Researcher: The target is the ribosome-associated translation inhibitor RaiA from Vibrio, possibly one domain of it, and the binder is a nanobody. Every structure and every binding outcome discussed here is computed, and none should be read as an experimental result. Residues are counted sequentially along each chain.

Target sequence: MKVNMTGKNIELTSAIRAHIESKFKKLEKWQVDIISCQATISEEPNKQKKIEAVISVPKGQLIASASQEDLYAAINEVEQKLERQLNKLRHKPSARRAEKPELEPVE
Starting nanobody, the first reference: QVQLQESGGGLVAAGGSLRLSCAASGNVSSILRSGWYRQAPGKERELVASIAVGDGTAYADSVKGRFTISRDNAKNTVYLAMASLKPEDTAVYYCAASDSYIVYDGGLDEGDFTYWGQGTQVTVSS

The two are predicted to dock like this:
């Protein structure tokens, strides 16, 4: 899986990039067509490392964020959040579309 | 961990106004979306309004034009301004937040709100 990565206040070494790609490859097991994957990694003032991910799929986008002192732990956490969201997409019943309230787009 | 604390509920006459507040503490930088839910006696909990990072907002049809969700990032606080209140708005109102969400064609997912407040009672007398 190709992950488009951006670093803010942090150097994205080849080891970091490889770890992100290896962890996010696990998302492929959910058999959902992933159109694109964007990850933004940043160091925050309190020595926290934050990762935000946006996954585009045919039915929408999955967005997740995690922040930890250990960047590798944050990467693992955000991947697990995305797995939960992918599992939810596989099992989402279609019958509720006709009854949804009128809402503005989240973006 | 994120903790949420609601305030501003109470008793108000029909046609009146209230403003609910939801203060967030803990690891607040991971919050991507916040929302207000309500649950009236004998009814299912329903999403009232939500706001995402970047200030995208969504409202239930029953409150559109009367309620406004907003955020003060400096205070890590989300507000629900409620105007033209009706007895049907009587409920326990809950603040919720998530560090993940899904955007669908056709609507908002009430999905995986991870963090919840304890609720604040709003009672609208007729």
């Amino acid at each position: 899986m190709k992950v488009n990565m951006t670093g803010k206040n942090i150097e994205l070494t080849s080891a970091i990039r490889a770890h992100i790609e290896s962890k996010f490859k696990k998302l492929e097991k959910w058999q959902v067509d992933i159109i694109s994957c964007q990850a933004t990694i940043s160091e925050e003032p309190n020595k926290q490392k934050k990762i935000e991910a946006v996954i585009s799929v045919p039915k929408g986008q999955l967005i997740a964020s995690a922040s930890q002192e250990d960047l590798y732990a944050a990467i693992n956490e955000v991947e697990q959040k995305l797995e939960r969201q992918l599992n939810k997409l596989r099992h989402k019943p279609s019958a509720r579309r006709a009854e949804k309230p009128e809402l503005e787009p989240v973006e | 961990q994120v903790q949420l604390q609601e305030s501003g509920g109470g008793l108000v006459a029909a046609g009146g106004s209230l403003r609910l507040s939801c203060a967030a503490s803990g690891n607040v930088s991971s919050i991507l979306r916040s929302g207000w839910y309500r649950q009236a006696p004998g009814k299912e909990r329903e999403l009232v309004a939500s706001i995402a990072v970047g200030d995208g907002t969504a409202y239930a049809d029953s409150v559109k034009g009367r309620f406004t969700i907003s955020r003060d990032n400096a205070k890590n606080t989300v507000y629900l301004a409620m105007a033209s209140l009706k007895p049907e708005d009587t409920a326990v109102y809950y603040c919720a937040a998530s560090d993940s969400y899904i955007v669908y064609d056709g609507g908002l997912d009430e999905g995986d709100f991870t963090y919840w407040g304890q609720g604040t009672q709003v009672t609208v007398s007729s």

Researcher: Start with Y101I, in the binder's CDR3. What happens when this tyrosine becomes isoleucine?

Modeller: Predicted affinity decreases. In the reference, Tyr101 pairs backbone to backbone with the target's Ile63 and rests its side chain on the same residue. With Ile101 the model no longer settles on a reliable pose, so there are no new contacts to compare. Isoleucine is greasy but has no aromatic ring, which may be what is missed. The reference stays.

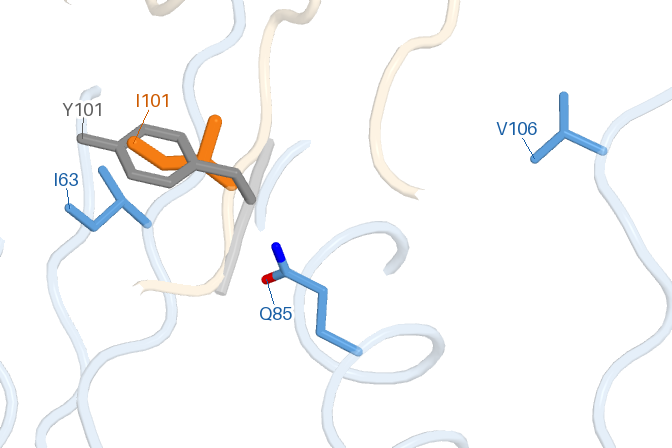
Close-up of Y101I with the target's Ile63, Gln85 and Val106; the old side chain is gray, the new one orange and the target's residues blue. Here and below, any dashes link polar atoms that lie close in one sampled model; the discussion ignores those that don't recur across predictions.

Researcher: And Y101N, which puts a small polar side chain at the same place?

Modeller: The calculation disfavors this one too. The backbone pairing and the side-chain contact with the target's Ile63 are again replaced by an unreliable pose. Asparagine is smaller than tyrosine and not aromatic, so it probably offers Ile63 much less surface. The reference is unchanged.

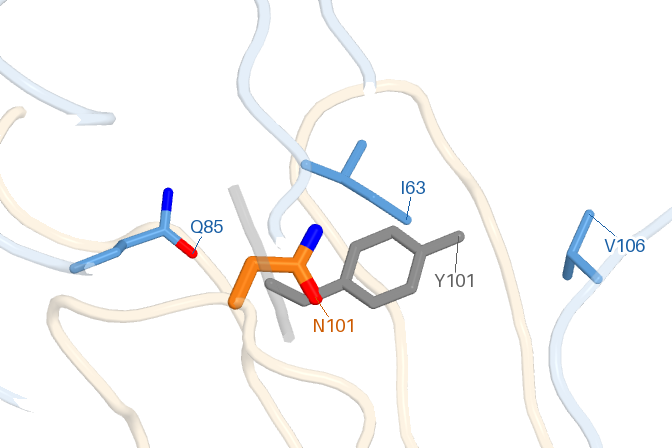
Close-up of Y101N with the target's Ile63, Gln85 and Val106.

Researcher: Move to CDR2. T57K swaps a short polar residue for a long, positively charged one.

Modeller: Predicted affinity is essentially unchanged. Thr57 only grazes the target's Val106, and Lys57 finds no lasting partner. Elsewhere, the binder's Leu108 loses its contact with the target's Leu103. This position seems to sit at the margin of the interface, so its side chain probably matters little. With no gain, the mutation is not carried forward.

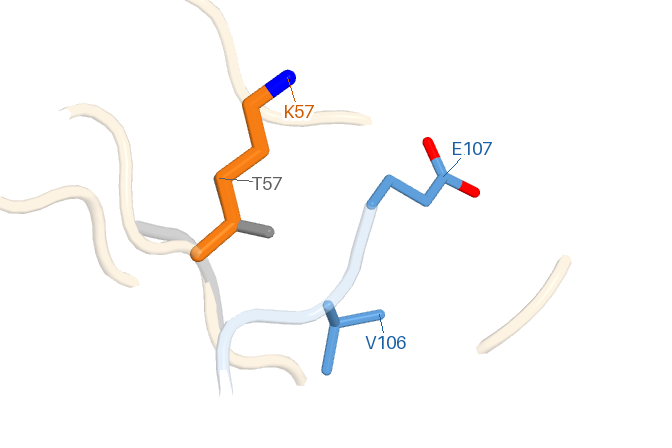
Close-up of T57K with the target's Val106 and Glu107, the old binder laid onto the new pose.

Researcher: Next is a double mutant, S29D/Y101T. One mutation is in CDR1, the other at the CDR3 tyrosine.

Modeller: The modelled interaction gets weaker. In the reference, Ser29 hydrogen-bonds to the target's Glu44, and its backbone does the same with Lys50, while Tyr101 holds Ile63. The mutant has no dependable pose. Asp29 would bring a negative charge towards Glu44, and Thr101 lacks the aromatic ring; either could contribute, and the pair cannot be separated. The reference stays.

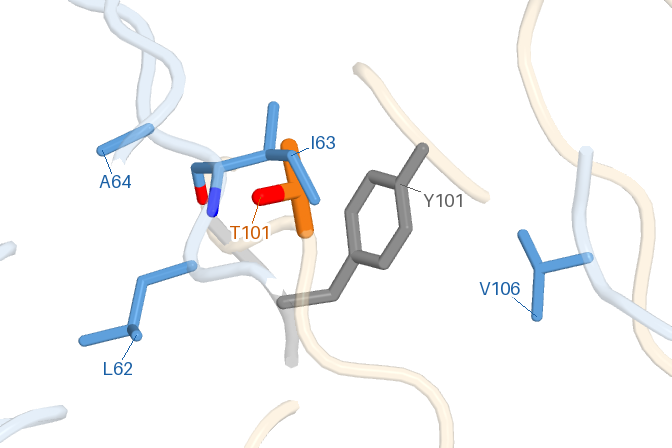
Close-up of Y101T with the target's Leu62, Ile63, Ala64 and Val106, the mutant laid onto the earlier design's pose.

Researcher: N27L/I102V makes a CDR1 asparagine greasy and trims a CDR3 isoleucine to valine. What does that do?

Modeller: It brings a predicted loss. Asn27 starts with a side-chain hydrogen bond to the backbone of the target's Ser67, and Ile102 sits against Gln85 and Leu89. Neither contact can be followed, because the mutant's pose is unreliable. Leucine cannot make the asparagine's hydrogen bond, and valine is smaller than isoleucine, but the two effects are not isolated. Neither mutation is kept.

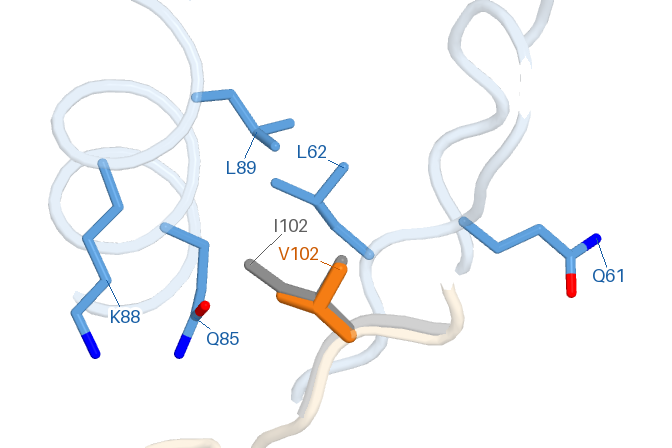
Close-up of I102V with the target's Gln61, Leu62, Gln85, Lys88 and Leu89.

Researcher: What about N27S alone, which keeps position 27 polar but makes it smaller?

Modeller: The calculation sees no real difference. Asn27's hydrogen bond to the backbone of the target's Ser67 disappears, leaving Ser27 in only slight contact with that residue. The binder's Leu108 also loses the target's Leu103. Since the prediction hardly moves, that hydrogen bond probably contributes little. The reference stays as it was.

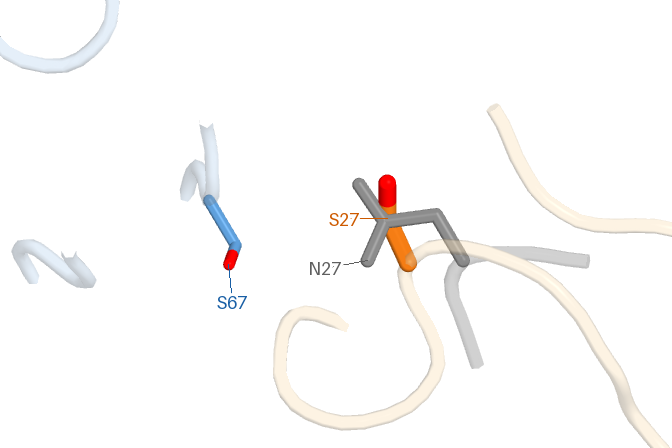
Close-up of N27S with the target's Ser67.

Researcher: Now I102L by itself, in CDR3. The two side chains are equally large and greasy, but branch differently.

Modeller: Predicted affinity increases. Ile102 lies against the target's Gln85 and Leu89; Leu102 instead lies against Leu62. The whole pose shifts, and the binder's Tyr104 gains contact with Lys59. The changed branching may suit this greasy patch better, though the shift makes it hard to credit one contact. I102L is carried forward, and this mutant becomes the reference.

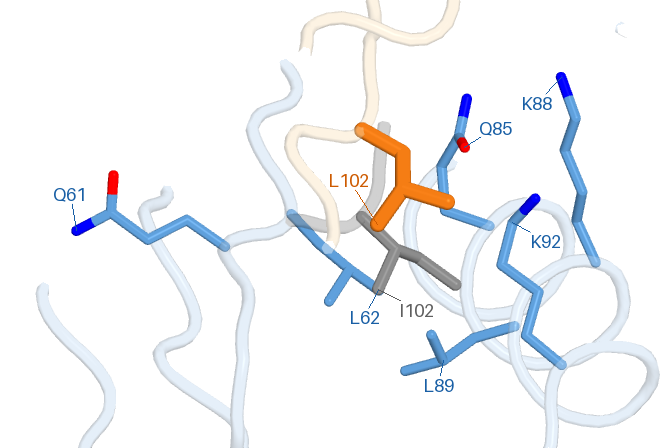
Close-up of I102L with the target's Gln61, Leu62, Gln85, Lys88, Leu89 and Lys92.

Researcher: On that background, S30T/A58N adds a methyl group in CDR1 and a polar side chain in CDR2. How does it fare?

Modeller: The double mutant is favored by the calculation. Ser30 touches only the target's Ala66, whereas Thr30 reaches Ser65, Ala66 and Ser67. Position 58 has no steady target contact before or after. Threonine's extra bulk may help, but the mutations were not tested apart, so A58N cannot be ruled out as a contributor. Both join the reference.

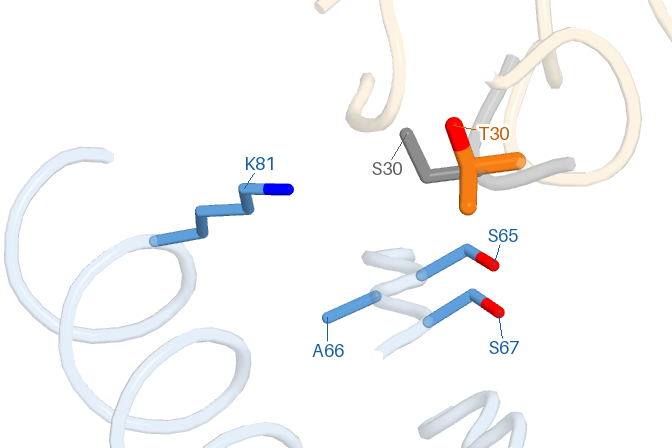
Close-up of S30T with the target's Ser65, Ala66, Ser67 and Lys81.

Researcher: V103I/G111E changes two CDR3 positions, one by a slight enlargement and one by adding a negative charge.

Modeller: There is a predicted gain. Residue 103 keeps its backbone pairing with the target's Gln61. Gly111 merely brushes Lys88, while Glu111 lies against it and forms a salt bridge. The binder's Leu32 gains Glu52 and Ser100 gains Lys81, while Thr30 loses Ser65 and Asp99 loses its packing on Lys81. The new opposite-charge pair is a plausible reason, but the mutations came together. Both are carried forward.

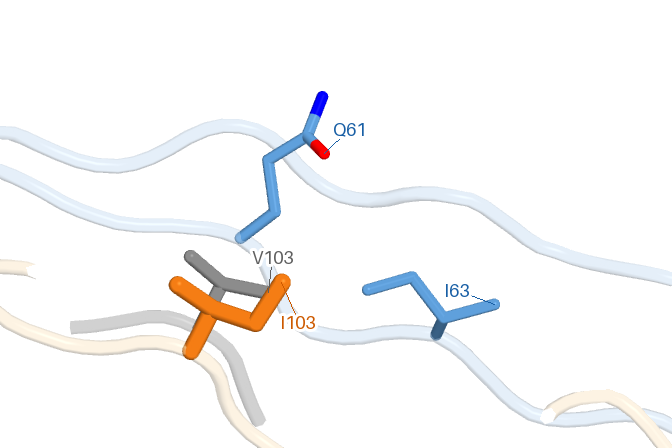
Close-up of V103I with the target's Gln61 and Ile63.

Researcher: E111Y/D112N removes two neighboring negative charges from CDR3. Does the interface tolerate that?

Modeller: Predicted affinity decreases sharply. Glu111 and Asp112 both have salt bridges with the target's Lys88. Tyr111 scarcely meets that lysine, and Asn112 hydrogen-bonds to Gln85 instead. Asp109 loses its own salt bridge with Lys88, Leu102 loses Lys92, and Ser100 trades away Lys81 as Asp99 packs there. Losing negative charge beside a lysine probably hurts, though the share of each mutation is unknown. The reference stays.

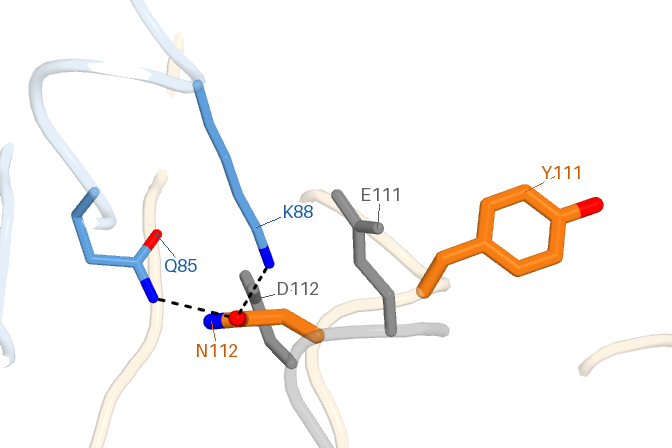
Close-up of E111Y/D112N with the target's Gln85 and Lys88.

Researcher: D99H/D112Q also replaces two acids, this time at opposite ends of CDR3.

Modeller: The modelled interaction becomes much weaker. Asp99 pairs through its backbone with the target's Ser65 and forms a salt bridge with Lys81; Asp112 has one with Lys88. The mutant gives no trustworthy pose. Neither histidine nor glutamine carries the negative charge these lysines can attract, which may explain the drop, but the two losses cannot be weighed separately. Neither mutation is kept.

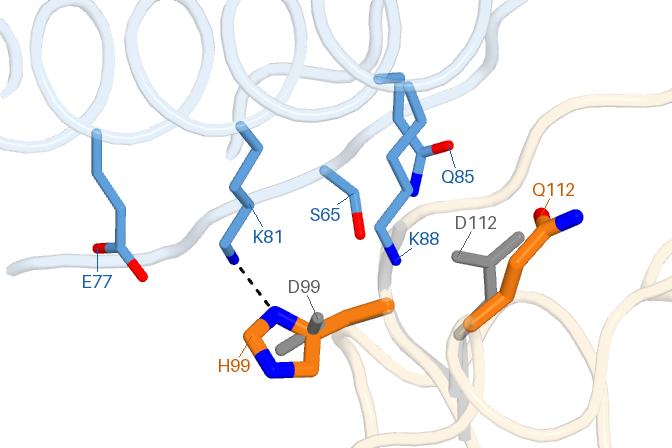
Close-up of D99H/D112Q with the target's Ser65, Glu77, Lys81, Gln85 and Lys88.

Researcher: Return to position 103 with I103L, another change between greasy side chains of equal size.

Modeller: This single mutation is favored by the calculation. The listed contact is the same on both sides: a backbone-to-backbone hydrogen bond with the target's Gln61. The contacts therefore do not explain the improvement. I103L is carried forward, so the reference now has leucine at both 102 and 103.

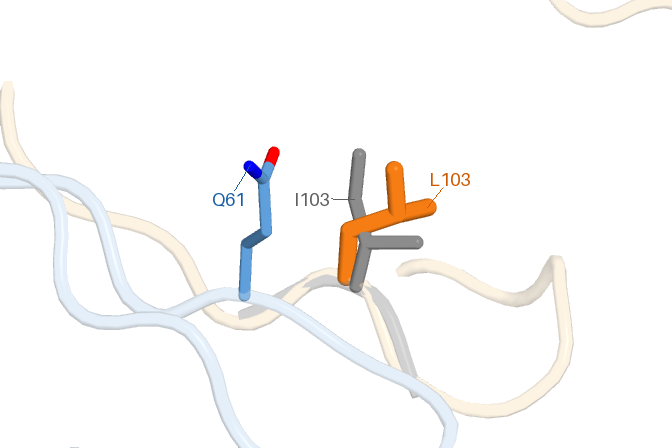
Close-up of I103L with the target's Gln61.

Researcher: T30S/E110A takes the CDR1 threonine back to serine and removes an acid from CDR3.

Modeller: The result is a predicted loss. Thr30 lies against the target's Ala66 and Ser67, but Ser30 only skims Ser65. Position 110 has no steady target contact with either residue. Serine's smaller size may cost some packing, although E110A came along and could also contribute. The reference keeps Thr30 and Glu110.

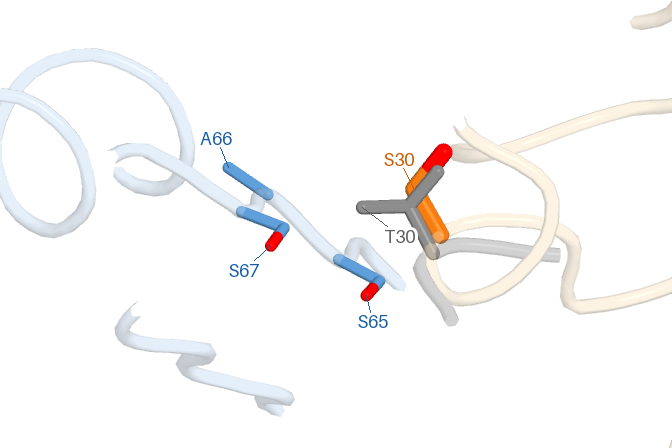
Close-up of T30S with the target's Ser65, Ala66 and Ser67.

Researcher: Does T30Q, with a longer and more polar side chain, do anything different there?

Modeller: It weakens the modelled interaction. Gln30 retains the contacts with the target's Ala66 and Ser67, and its side chain even adds a hydrogen bond to the backbone of Ser67. The contact list would suggest a gain, so it does not explain this result. An extra hydrogen bond is evidently no guarantee of a better prediction. Thr30 remains.

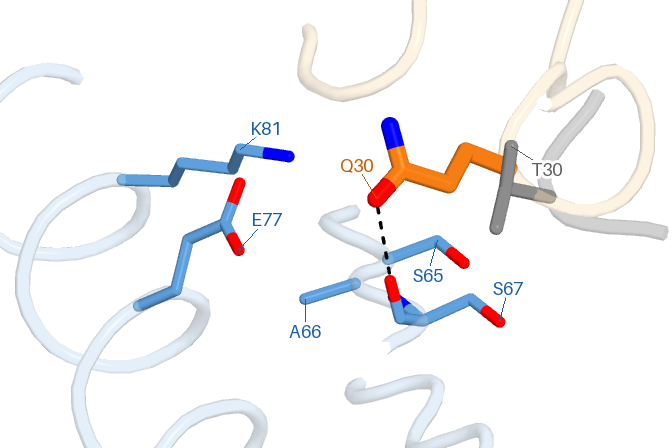
Close-up of T30Q with the target's Ser65, Ala66, Ser67, Glu77 and Lys81.

Researcher: L103Y/D112S puts an aromatic residue at 103 and a small neutral one at 112.

Modeller: Predicted affinity falls by a large margin. Tyr103 keeps the backbone pairing with the target's Gln61, but Ser112 loses both Asp112's hydrogen bond to Gln85 and its salt bridge with Lys88. Asn27 and Thr30 pick up contacts with Ser67 and Ser65, while Leu32 loses Glu52, Ser100 loses Lys81 and its backbone bond to Gln85, and Asp99 sits near the like-charged Glu77. The missing charge at 112 is a likely factor, but L103Y may share the blame. The reference stands.

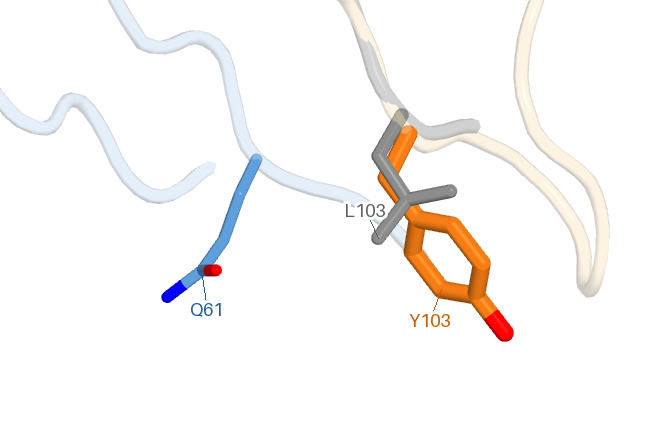
Close-up of L103Y with the target's Gln61.

Researcher: Y104L replaces a CDR3 tyrosine with a greasy residue that has no ring.

Modeller: The calculation strongly disfavors it. Tyr104 lies against the target's Lys59, Leu89 and Lys92; Leu104 keeps the first two but misses Lys92. Asp112 also loses its hydrogen bond to Gln85. As this is a single mutation, the penalty belongs to position 104, and the loss of the larger aromatic side chain is the probable cause. Tyr104 stays.

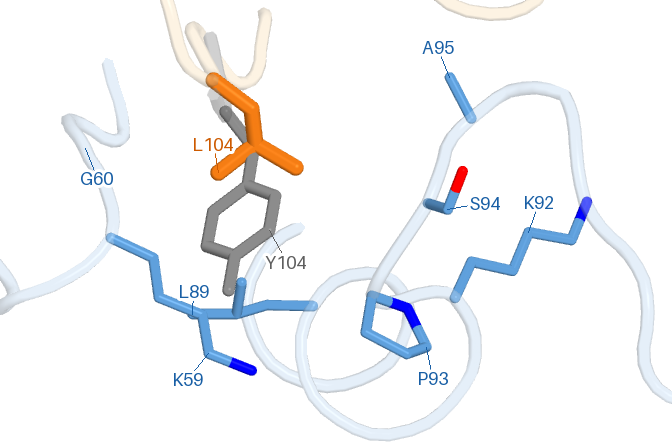
Close-up of Y104L with the target's Lys59, Gly60, Leu89, Lys92, Pro93, Ser94 and Ala95.

Researcher: And D109G, which strips a CDR3 acid down to no side chain at all?

Modeller: It causes a large predicted loss. Asp109 has salt bridges with the target's Lys88 and Lys92, and Gly109 has no steady contact. The disturbance spreads: Leu32 loses Glu52, Ser100 loses Lys81 and its backbone bond to Gln85, and Asp99 packs on Lys81 but comes close to Glu77. Removing a negative charge that serves two lysines is the simplest explanation. Asp109 is retained.

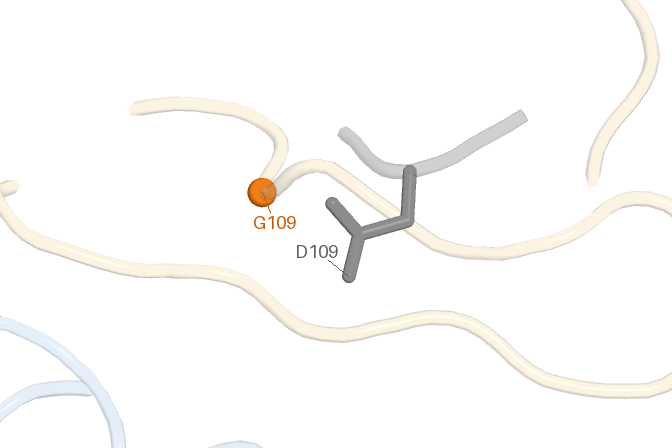
Close-up of D109G, the old binder laid onto the new pose, with no target residue close enough to be drawn.

Researcher: T30L/D112T makes position 30 greasier and position 112 neutral.

Modeller: The modelled interaction gets far weaker. Leu30 actually gains: it touches the target's Ser65, Ala66 and Ser67, and its backbone hydrogen-bonds to Ser65. Thr112, however, only grazes Lys88, without Asp112's salt bridge or its hydrogen bond to Gln85. Ser100 loses Lys81 and its backbone bond to Gln85 as well. The lost charge probably outweighs the added packing, though T30L is not cleared. The reference is unchanged.

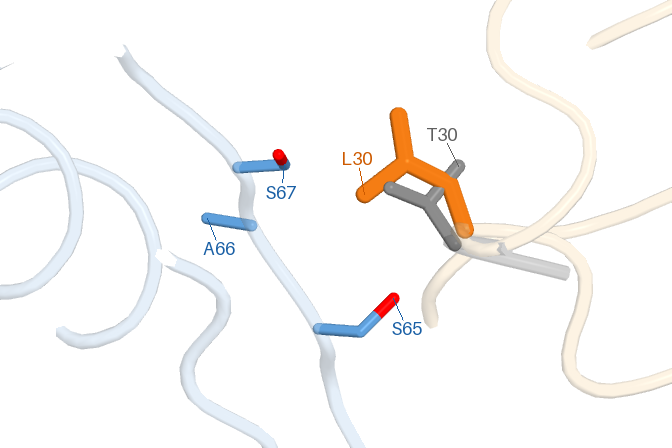
Close-up of T30L with the target's Ser65, Ala66 and Ser67.

Researcher: L103D tests a negative charge at position 103. How does it compare?

Modeller: Predicted affinity decreases. Asp103 keeps the backbone pairing with the target's Gln61, Tyr104 gains Ala95, and Asp109 packs on Lys88. Those contacts give no reason for a loss; the likelier one is that a charged side chain suits this spot less well than a greasy one. Leu103 stays.

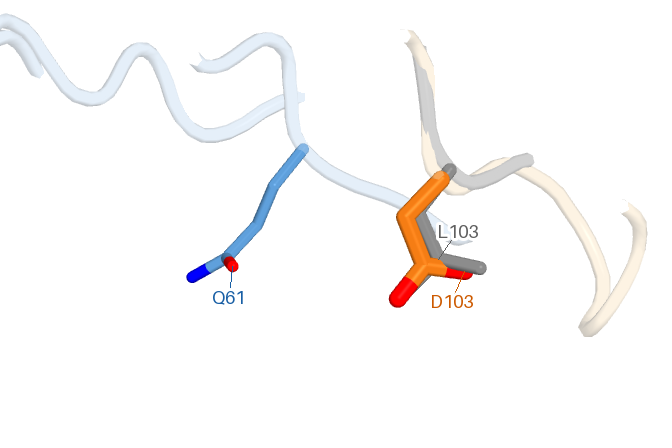
Close-up of L103D with the target's Gln61.

Researcher: Which design is best overall, then, and how does it compare with the start?

Modeller: The best is the reference that arose with I103L. Against the starting nanobody it carries S30T, A58N, I102L, V103L and G111E, and its predicted affinity is far higher. The model of its interface is confident.

Best design: QVQLQESGGGLVAAGGSLRLSCAASGNVSTILRSGWYRQAPGKERELVASIAVGDGTNYADSVKGRFTISRDNAKNTVYLAMASLKPEDTAVYYCAASDSYLLYDGGLDEEDFTYWGQGTQVTVSS

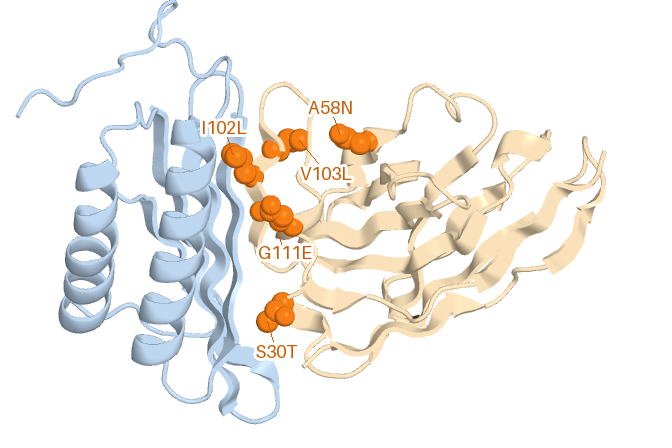
The whole final complex, target pale blue and binder pale orange, with the side chains that differ from the start shown as orange spheres.

Researcher: What does this target want from a binder?

Modeller: The predictions favor a CDR3 that pairs its backbone with the target's strand around Gln61, Ile63 and Ser65, and places acids near the lysines. Asp109 is the clearest case: alone, its loss is very costly. Asp112 should probably stay acidic too, since all four mutants that neutralize it fall far behind, but each carries a second mutation. Asp99, facing Lys81, was changed only alongside Asp112, so its own weight is uncertain. Glu111 arrived in a favored pair, yet its salt bridge with Lys88 is not among the final model's contacts.

The predictions also favor aromatic side chains at 101 and 104. Isoleucine and asparagine each fail at 101, and leucine fails badly at 104. Leucine is preferred at 102, where it meets Leu62, Leu89 and the side chains around them, and at 103, where aspartate is worse and the contacts do not show why leucine wins.

In CDR1, threonine at 30 is the best residue tried: glutamine alone is worse, while serine and leucine lost only in company. Asn27 tolerates serine, and Thr57 tolerates lysine, so neither position looks like a promising source of gains.

What to avoid, on these predictions, is neutralizing the acids that face Lys88 and Lys92, removing the rings at 101 and 104, or putting a charge at 103. Nor should a design be judged by counting contacts, because some mutants gain them and still fall behind.